# Substitutions in a nanobody against an anti-sigma factor antagonist

The target was an anti-sigma factor antagonist from Micromonosporaceae.

Target sequence: MNVSRHDDGAGAVRLALAGELELSTVDQLREHVTREFGTVQRPQQLVIDMAAVTFCDSTGLAALIDARATAADHHADFSVINPSRMTRTIMQVTGLLELLTGADEPCPL

Starting nanobody, numbered sequentially rather than by an antibody scheme: QVQLVESGGGPVEAGGSLRLSCAASGRISDRLFFAWFRQAPGKEREFLSVLFWRVGISSIADSVKGRFTMSRDPAKITVYLQMNGLKPEDTAVYYCAASRRLSLPFFSNGGGVDDWGQGTQVTVSS

Modelled complex:
Amino acid sequence: MNVSRHDDGAGAVRLALAGELELSTVDQLREHVTREFGTVQRPQQLVIDMAAVTFCDSTGLAALIDARATAADHHADFSVINPSRMTRTIMQVTGLLELLTGADEPCPL
Amino acid sequence: QVQLVESGGGPVEAGGSLRLSCAASGRISDRLFFAWFRQAPGKEREFLSVLFWRVGISSIADSVKGRFTMSRDPAKITVYLQMNGLKPEDTAVYYCAASRRLSLPFFSNGGGVDDWGQGTQVTVSS
């Protein structure tokens, strides 16, 4: 899995994930999130972009929830954007969709 | 891996309530999903509810929404299914499940479940 960091301006950091988000890869996300909030320039908003994520299991969902908790601990806004149709459906049926995508889900166009 | 022991089943009159318990032991991870399923005689296994252990957030199947709720006790590593307004059609064997992976077959009949309990019988008399 690859994690690309994008400074979207106005205190927003977007971590673009590519590949599979699962047991062998979730530590990469966790390390990037920890790094973002361990620096002097802490983001005011963390966005996890899943457009290039091809697979996400329960370990992946746990890592996203952990990222949300870390952002909340540092008073930053958090959202997941562009989950695949399958990943979004799993988030819906588990009750995690609103938690991860925010109250105003941006439905990817 | 994870051992699951259900309890709290038994006979109950229509309109009554039961609370099922599922005690978990073994290799417990906070990344586990816990779920309840049921299987009535002559029917396929049916998904009822799921709870993500890390955050305690649960979701309930539409067929039982408003009557059934799922919860946990982290100190006892136990999940519960509270069943209210029971009907004869709720008669089934109820299964607890734990899984690290979720897939669409999981929500239809428990496809891909890692660990199952032995089940507990619920019998609702009319």

All structures and outcomes described here were computed predictions, and none was measured.

## The CDR3 contacts with target Met86, Thr89 and Val93

The first mutant, L104P, replaced a CDR3 leucine that lay against Met86 and Thr89 of the target. Predicted binding was essentially unchanged, and the starting design remained the current lead. Pro104 still reached Met86 but not Thr89, which suggested that the latter contact contributed little.

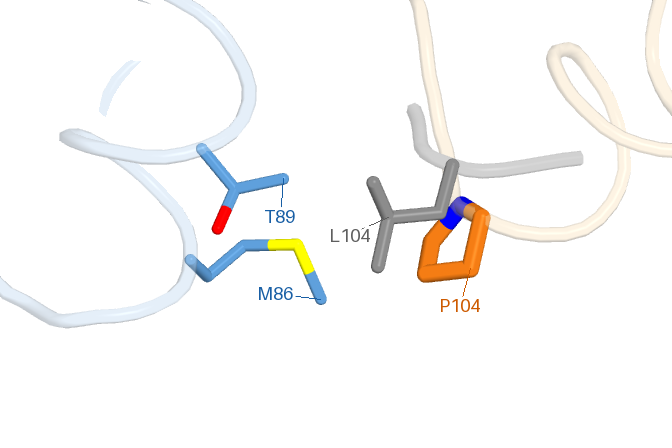
L104P beside target Met86 and Thr89, with the old side chain in gray, the new one in orange and target residues in blue. Here and below, any dashes link polar atoms that lie close in one sampled model; the text goes by what most predictions agree on, which may be fewer bonds.

F107H exchanged the CDR3 phenylalanine resting on target Val93 for histidine. This mutant underperformed in silico and was set aside. It could not be placed reliably on the target, but a more polar ring was plausibly a poor partner for the methyl groups of valine.

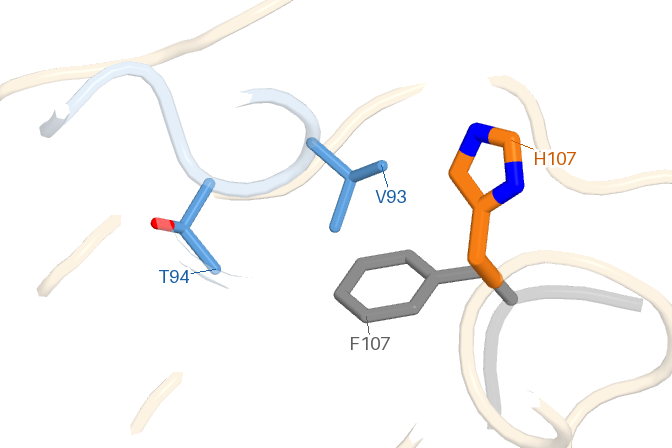
F107H with target Val93 and Thr94.

## The rim of the interface

R31S + S59T altered two loops at once. In CDR1, Arg31 had touched target Thr59 and Ala62 while lying near the like charge of target Arg30. In CDR2, Ser59 had contacted target Thr94 and hydrogen-bonded to the backbone of Val93. The pair was predicted to strengthen binding greatly, and this mutant became the current lead.

The backbone of Ser31 now hydrogen-bonded to target Ser58. The binder's new Thr59 kept the serine's interactions and also nestled against Val93, while binder Phe52 gained contact with target Leu61. Relief of charge repulsion and the added methyl group of threonine may both have helped, but neither substitution was tested alone.

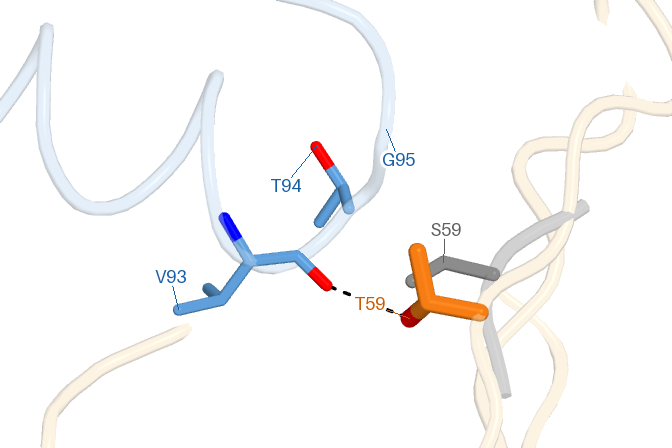
S59T with target Val93, Thr94 and Gly95.

V55R put arginine in place of the CDR2 valine that met target Ile65. The result was a far poorer predicted binder, and Val55 was kept. No dependable binding arrangement emerged, perhaps because a long, charged side chain could not reproduce a compact hydrophobic contact.

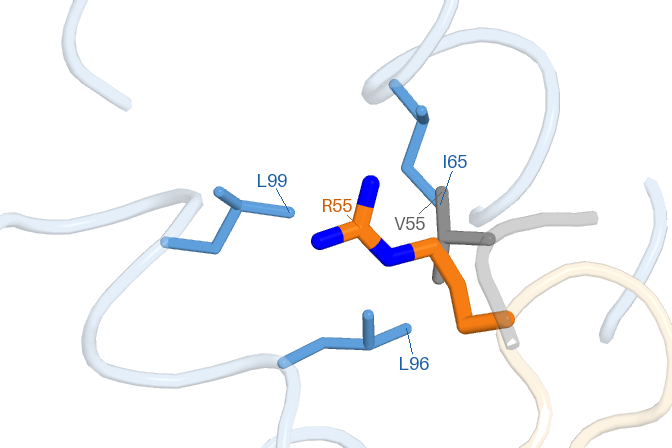
V55R near target Ile65, Leu96 and Leu99.

In CDR3, R101T shortened an arginine that lay along target Phe55. The substitution was predicted to weaken binding sharply and was dropped. Thr101 lost Phe55 and only grazed target Ser58, so the reach of arginine, whose chain and flat cationic tip both suit aromatic rings, probably mattered.

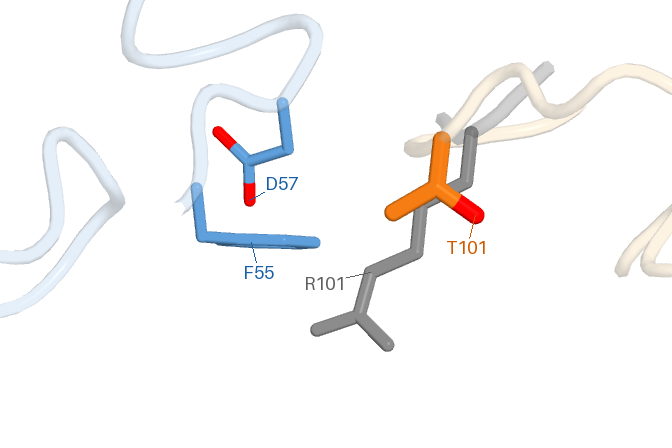
R101T with target Phe55 and Asp57.

## The surface around target Val93 and Thr94

F107Y added a hydroxyl to the binder ring that touched target Val93. The mutant underperformed the current lead in silico by a wide margin and was discarded. Its placement was uncertain, although one possible cost was bringing a polar group into nonpolar surroundings without a hydrogen-bond partner.

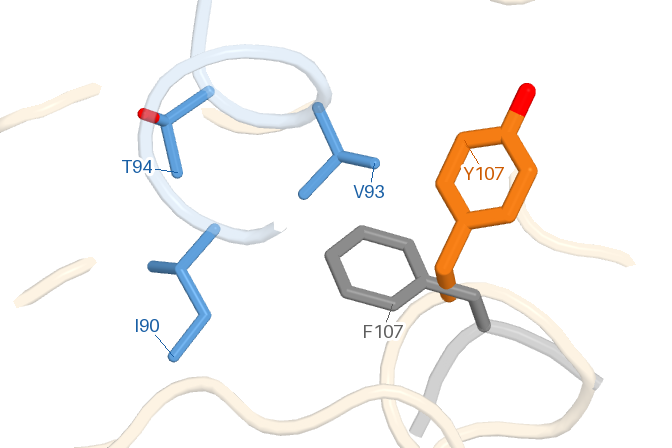
F107Y with target Ile90, Val93 and Thr94.

F107V offered target Val93 a small aliphatic side chain in place of the same ring. This gave a poorer predicted binder, so Phe107 stayed. Val107 still touched Val93, though presumably over less area. Taken together, histidine, tyrosine and valine implied a preference for a side chain both large and nonpolar.

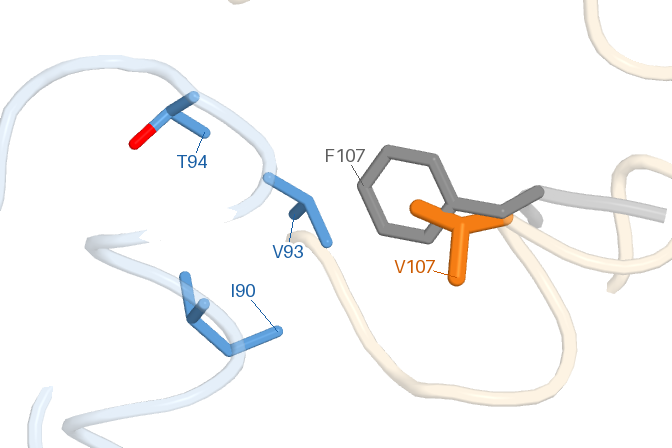
F107V with target Ile90, Val93 and Thr94.

Phe33 in CDR1 sat against target Ser58, Leu61 and Thr94, and F33Y extended it by a hydroxyl. Binding was predicted to weaken greatly, and the current lead was retained. The modelled complex was too uncertain to assign contacts, but a ring enclosed by these neighbors may have had little room for a polar addition.

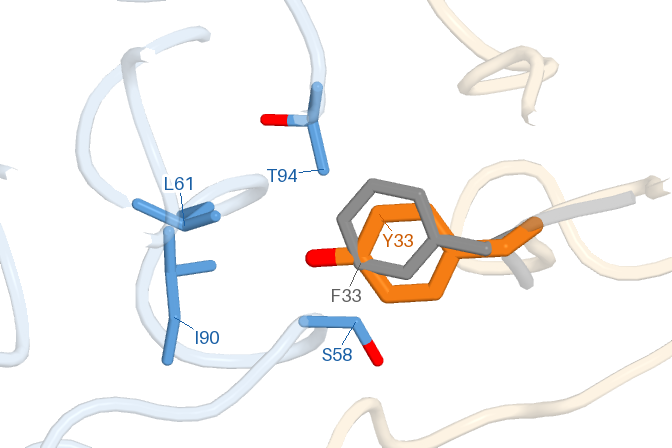
F33Y among target Ser58, Leu61, Ile90 and Thr94.

F33Y + V50T combined that substitution with threonine in place of binder Val50, which also touched target Thr94. This mutant was likewise a far poorer predicted binder than the current lead and was not kept. Both new residues preserved the old contacts, and binder Phe107 even gained one with Thr94, so the contacts did not explain the loss. Burying hydroxyl groups may have been costly, but since F33Y was already harmful alone, the effect of V50T remained unknown.

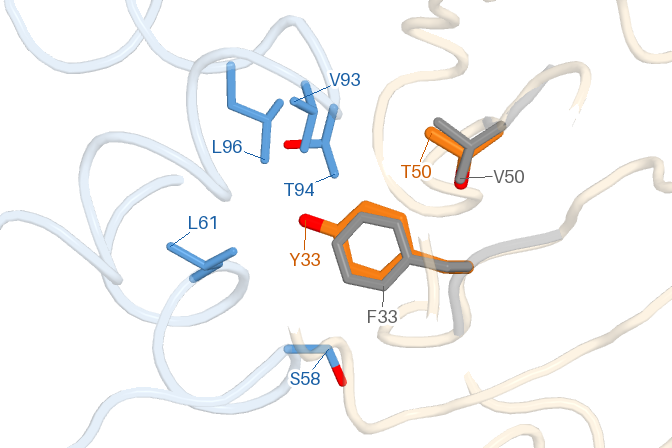
F33Y + V50T with target Ser58, Leu61, Val93, Thr94 and Leu96.

## The target helices and the adjoining Ser58 loop

R54T + I57M changed two CDR2 residues. Arg54 had formed a salt bridge with target Asp66 while lying across Ala62 and Ile65, and Ile57 had covered target Gly95 and Leu96. In silico the mutant underperformed severely, and neither substitution was carried forward. No trustworthy pose was obtained. Loss of the salt bridge was a plausible cause, though it could not be separated from the effect of the more flexible methionine.

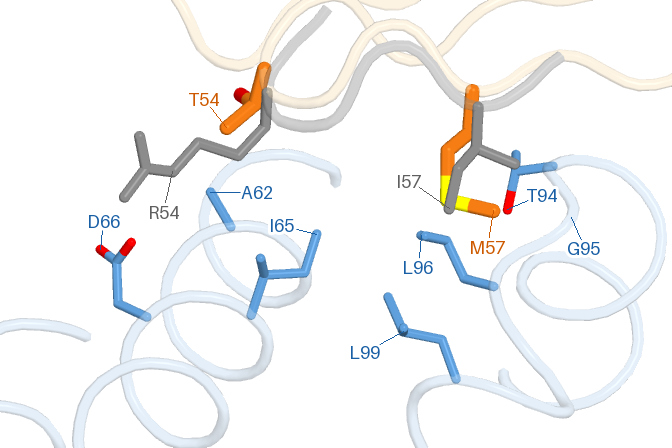
R54T + I57M with target residues including Ala62, Ile65, Asp66, Gly95 and Leu96.

L102F enlarged the CDR3 leucine that contacted target Ile90. It was predicted to weaken binding, and leucine was retained. Phe102 still met Ile90, and binder Phe107 picked up target Thr94, leaving no lost contact to account for the result. The rigid ring may simply have fitted less comfortably.

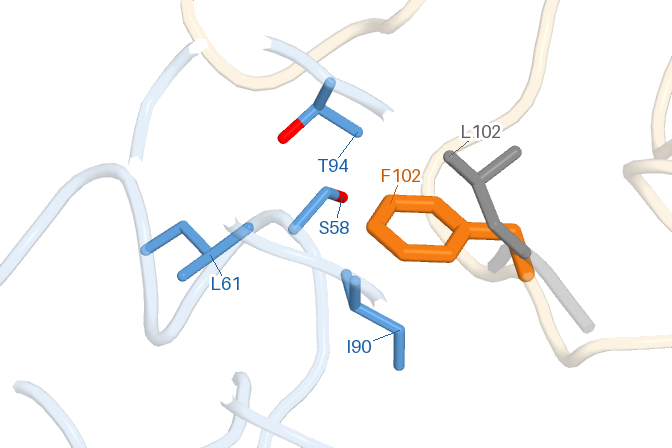
L102F with target Ser58, Leu61, Ile90 and Thr94.

F52N substituted asparagine for the CDR2 ring that spanned target Leu61, Ala62, Ile65 and Leu96. A far poorer predicted binder resulted, leaving the current lead in place. The mutant had no well-defined position on the target, probably because a small amide could not cover so broad a hydrophobic patch.

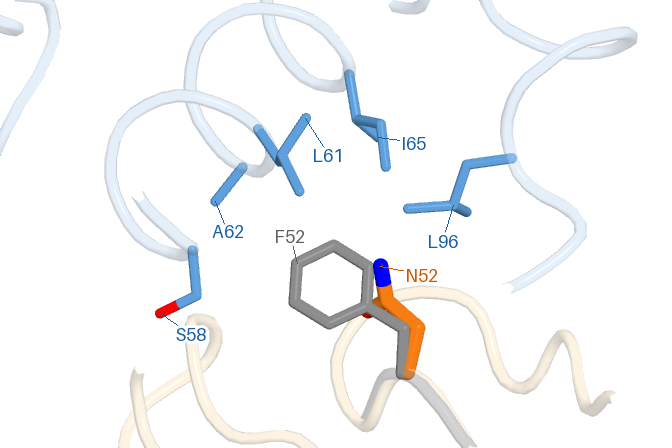
F52N, laid onto the earlier design's pose, with target Ser58, Leu61, Ala62, Ile65 and Leu96.

R100H replaced a CDR3 arginine whose backbone hydrogen-bonded to target Ser58, in part through that residue's own backbone. The mutant outperformed in silico and became the current lead, carrying R100H alongside R31S + S59T. His100 made the same hydrogen bonds, as might be expected of main-chain interactions. The contacts therefore left the gain unexplained, although a shorter, largely neutral side chain may have been easier to accommodate.

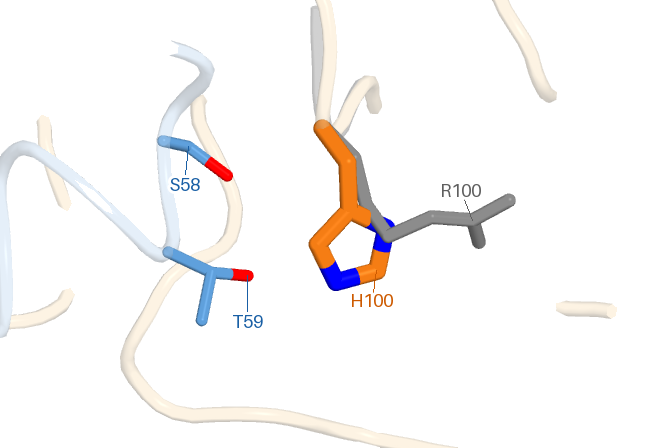
R100H beside target Ser58 and Thr59.

## The CDR2 and CDR1 side of the interface

V50L + F52A enlarged the binder valine next to target Thr94 and removed the ring of Phe52, which in the current lead touched target Ser58 as well as Leu61, Ala62, Ile65 and Leu96. The combination was predicted to weaken binding greatly and was rejected. Its contacts could not be established. Loss of the ring would agree with the F52N result, but crowding by Leu50 could also have contributed.

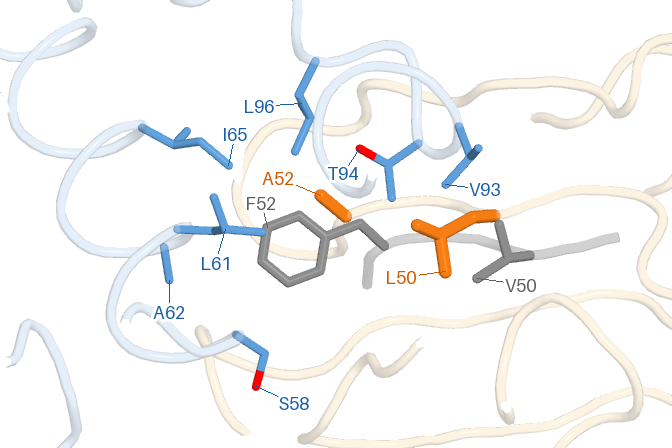
V50L + F52A with target residues including Leu61, Ala62, Ile65, Thr94 and Leu96.

I57R introduced arginine where the binder's isoleucine lay over target Gly95 and Leu96. This mutant underperformed heavily in silico, so Ile57 was kept. Arg57 still touched Gly95 and formed a hydrogen bond to its backbone, and binder Ser31 gained packing against target Ser58, but the contact with Leu96 disappeared. The new hydrogen bond apparently did not repay the lost hydrophobic contact.

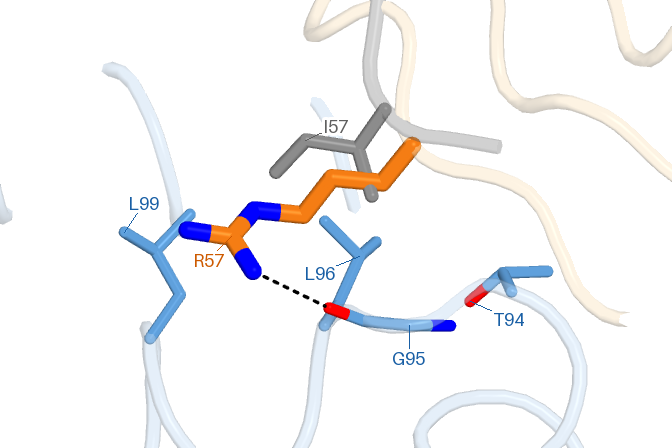
I57R with target Thr94, Gly95, Leu96 and Leu99.

R54K placed lysine at the binder position that paired with target Asp66 and lay across Ala62 and Ile65. The mutant was a better predicted binder and took over as the current lead. Lys54 preserved the salt bridge and both nonpolar contacts, while binder Phe52 no longer touched target Ser58. These contacts gave no clear reason for the gain, though the slimmer lysine may have sat more easily along the helix.

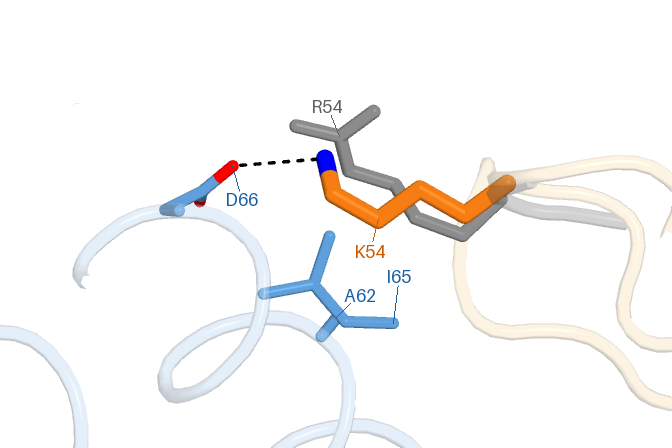
R54K with target Ala62, Ile65 and Asp66.

F52V + K54I put branched aliphatic residues in place of the binder ring over target Leu61, Ala62, Ile65 and Leu96 and of the lysine paired with Asp66. Predicted binding weakened sharply, and both substitutions were discarded. The complex could not be modelled with confidence. Hydrophobicity alone seemed insufficient, although the smaller surface at position 52 and the missing charge at 54 could not be told apart as causes.

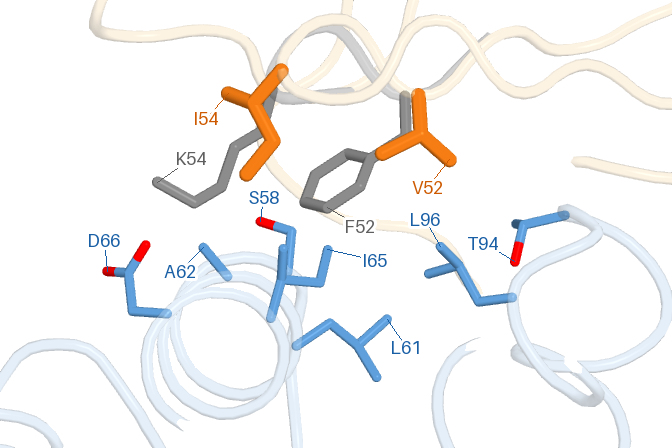
F52V + K54I with target residues including Leu61, Ala62, Ile65, Asp66 and Leu96.

S31L exchanged the CDR1 serine, whose backbone hydrogen-bonded to target Ser58, for leucine. It yielded a far poorer predicted binder, and Ser31 remained. No reliable pose was found. Since both leucine and the original arginine occurred in poorer designs, this site may have favored a small side chain that let the backbone approach Ser58.

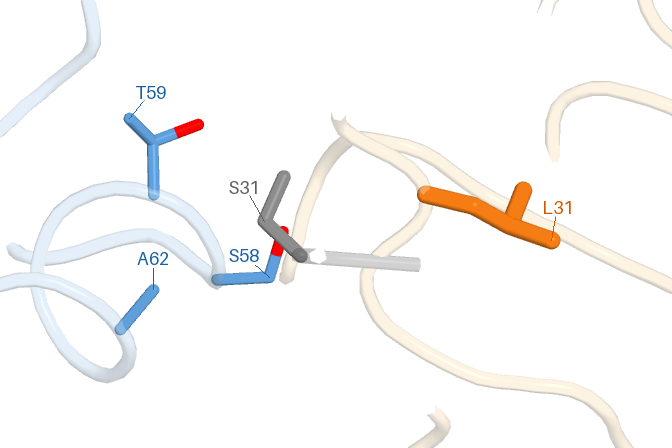
S31L, laid onto the earlier design's pose, with target Ser58, Thr59 and Ala62.

## The interface as a whole

The best design overall carried R31S + R54K + S59T + R100H. It was a far better predicted binder than the starting nanobody, and its interface was modelled with confidence.

Final sequence: QVQLVESGGGPVEAGGSLRLSCAASGRISDSLFFAWFRQAPGKEREFLSVLFWKVGISTIADSVKGRFTMSRDPAKITVYLQMNGLKPEDTAVYYCAASHRLSLPFFSNGGGVDDWGQGTQVTVSS

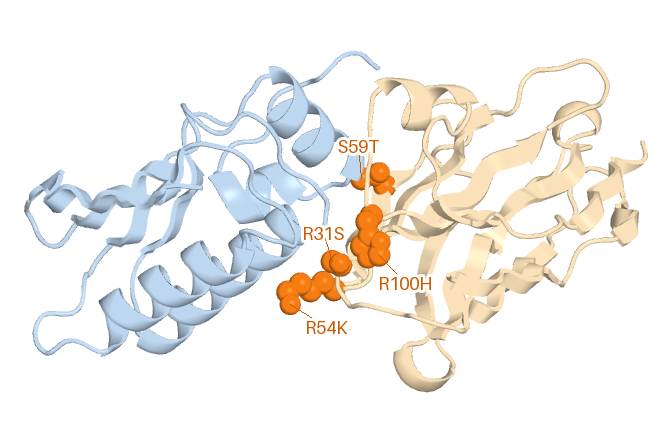
The final complex, with the target in pale blue, the binder in pale orange and the side chains that differ from the start as orange spheres.

The predictions favored a binder that covered the target's helices with well-fitted nonpolar side chains. Phenylalanine was preferred at binder position 52 over target Leu61, Ala62, Ile65 and Leu96, at 33 against Leu61 and Thr94, and at 107 against Val93. Around these rings, binder Val50, Val55, Ile57 and Leu102 supplied aliphatic contacts with target Thr94, Ile65, Leu96 and Ile90, respectively. Binder position 104 was more permissive and tolerated proline.

Among the binder's polar positions, the predictions favored a positive charge at 54 facing target Asp66, with lysine ahead of arginine, and the long Arg101 against target Phe55. Target Ser58 was best met by the backbones of a small Ser31 and of His100. Binder Thr59, introduced together with Ser31, held the backbone of target Val93.

The predictions argued against adding hydroxyls to the binder's rings at 33 and 107, shrinking residues 52, 101 or 107, placing arginine at 55 or 57, and adding bulk at 31 or 102. A positive charge near target Arg30 was probably also unfavorable. Every predicted gain came from adjusting polar residues while the hydrophobic side chains were left intact.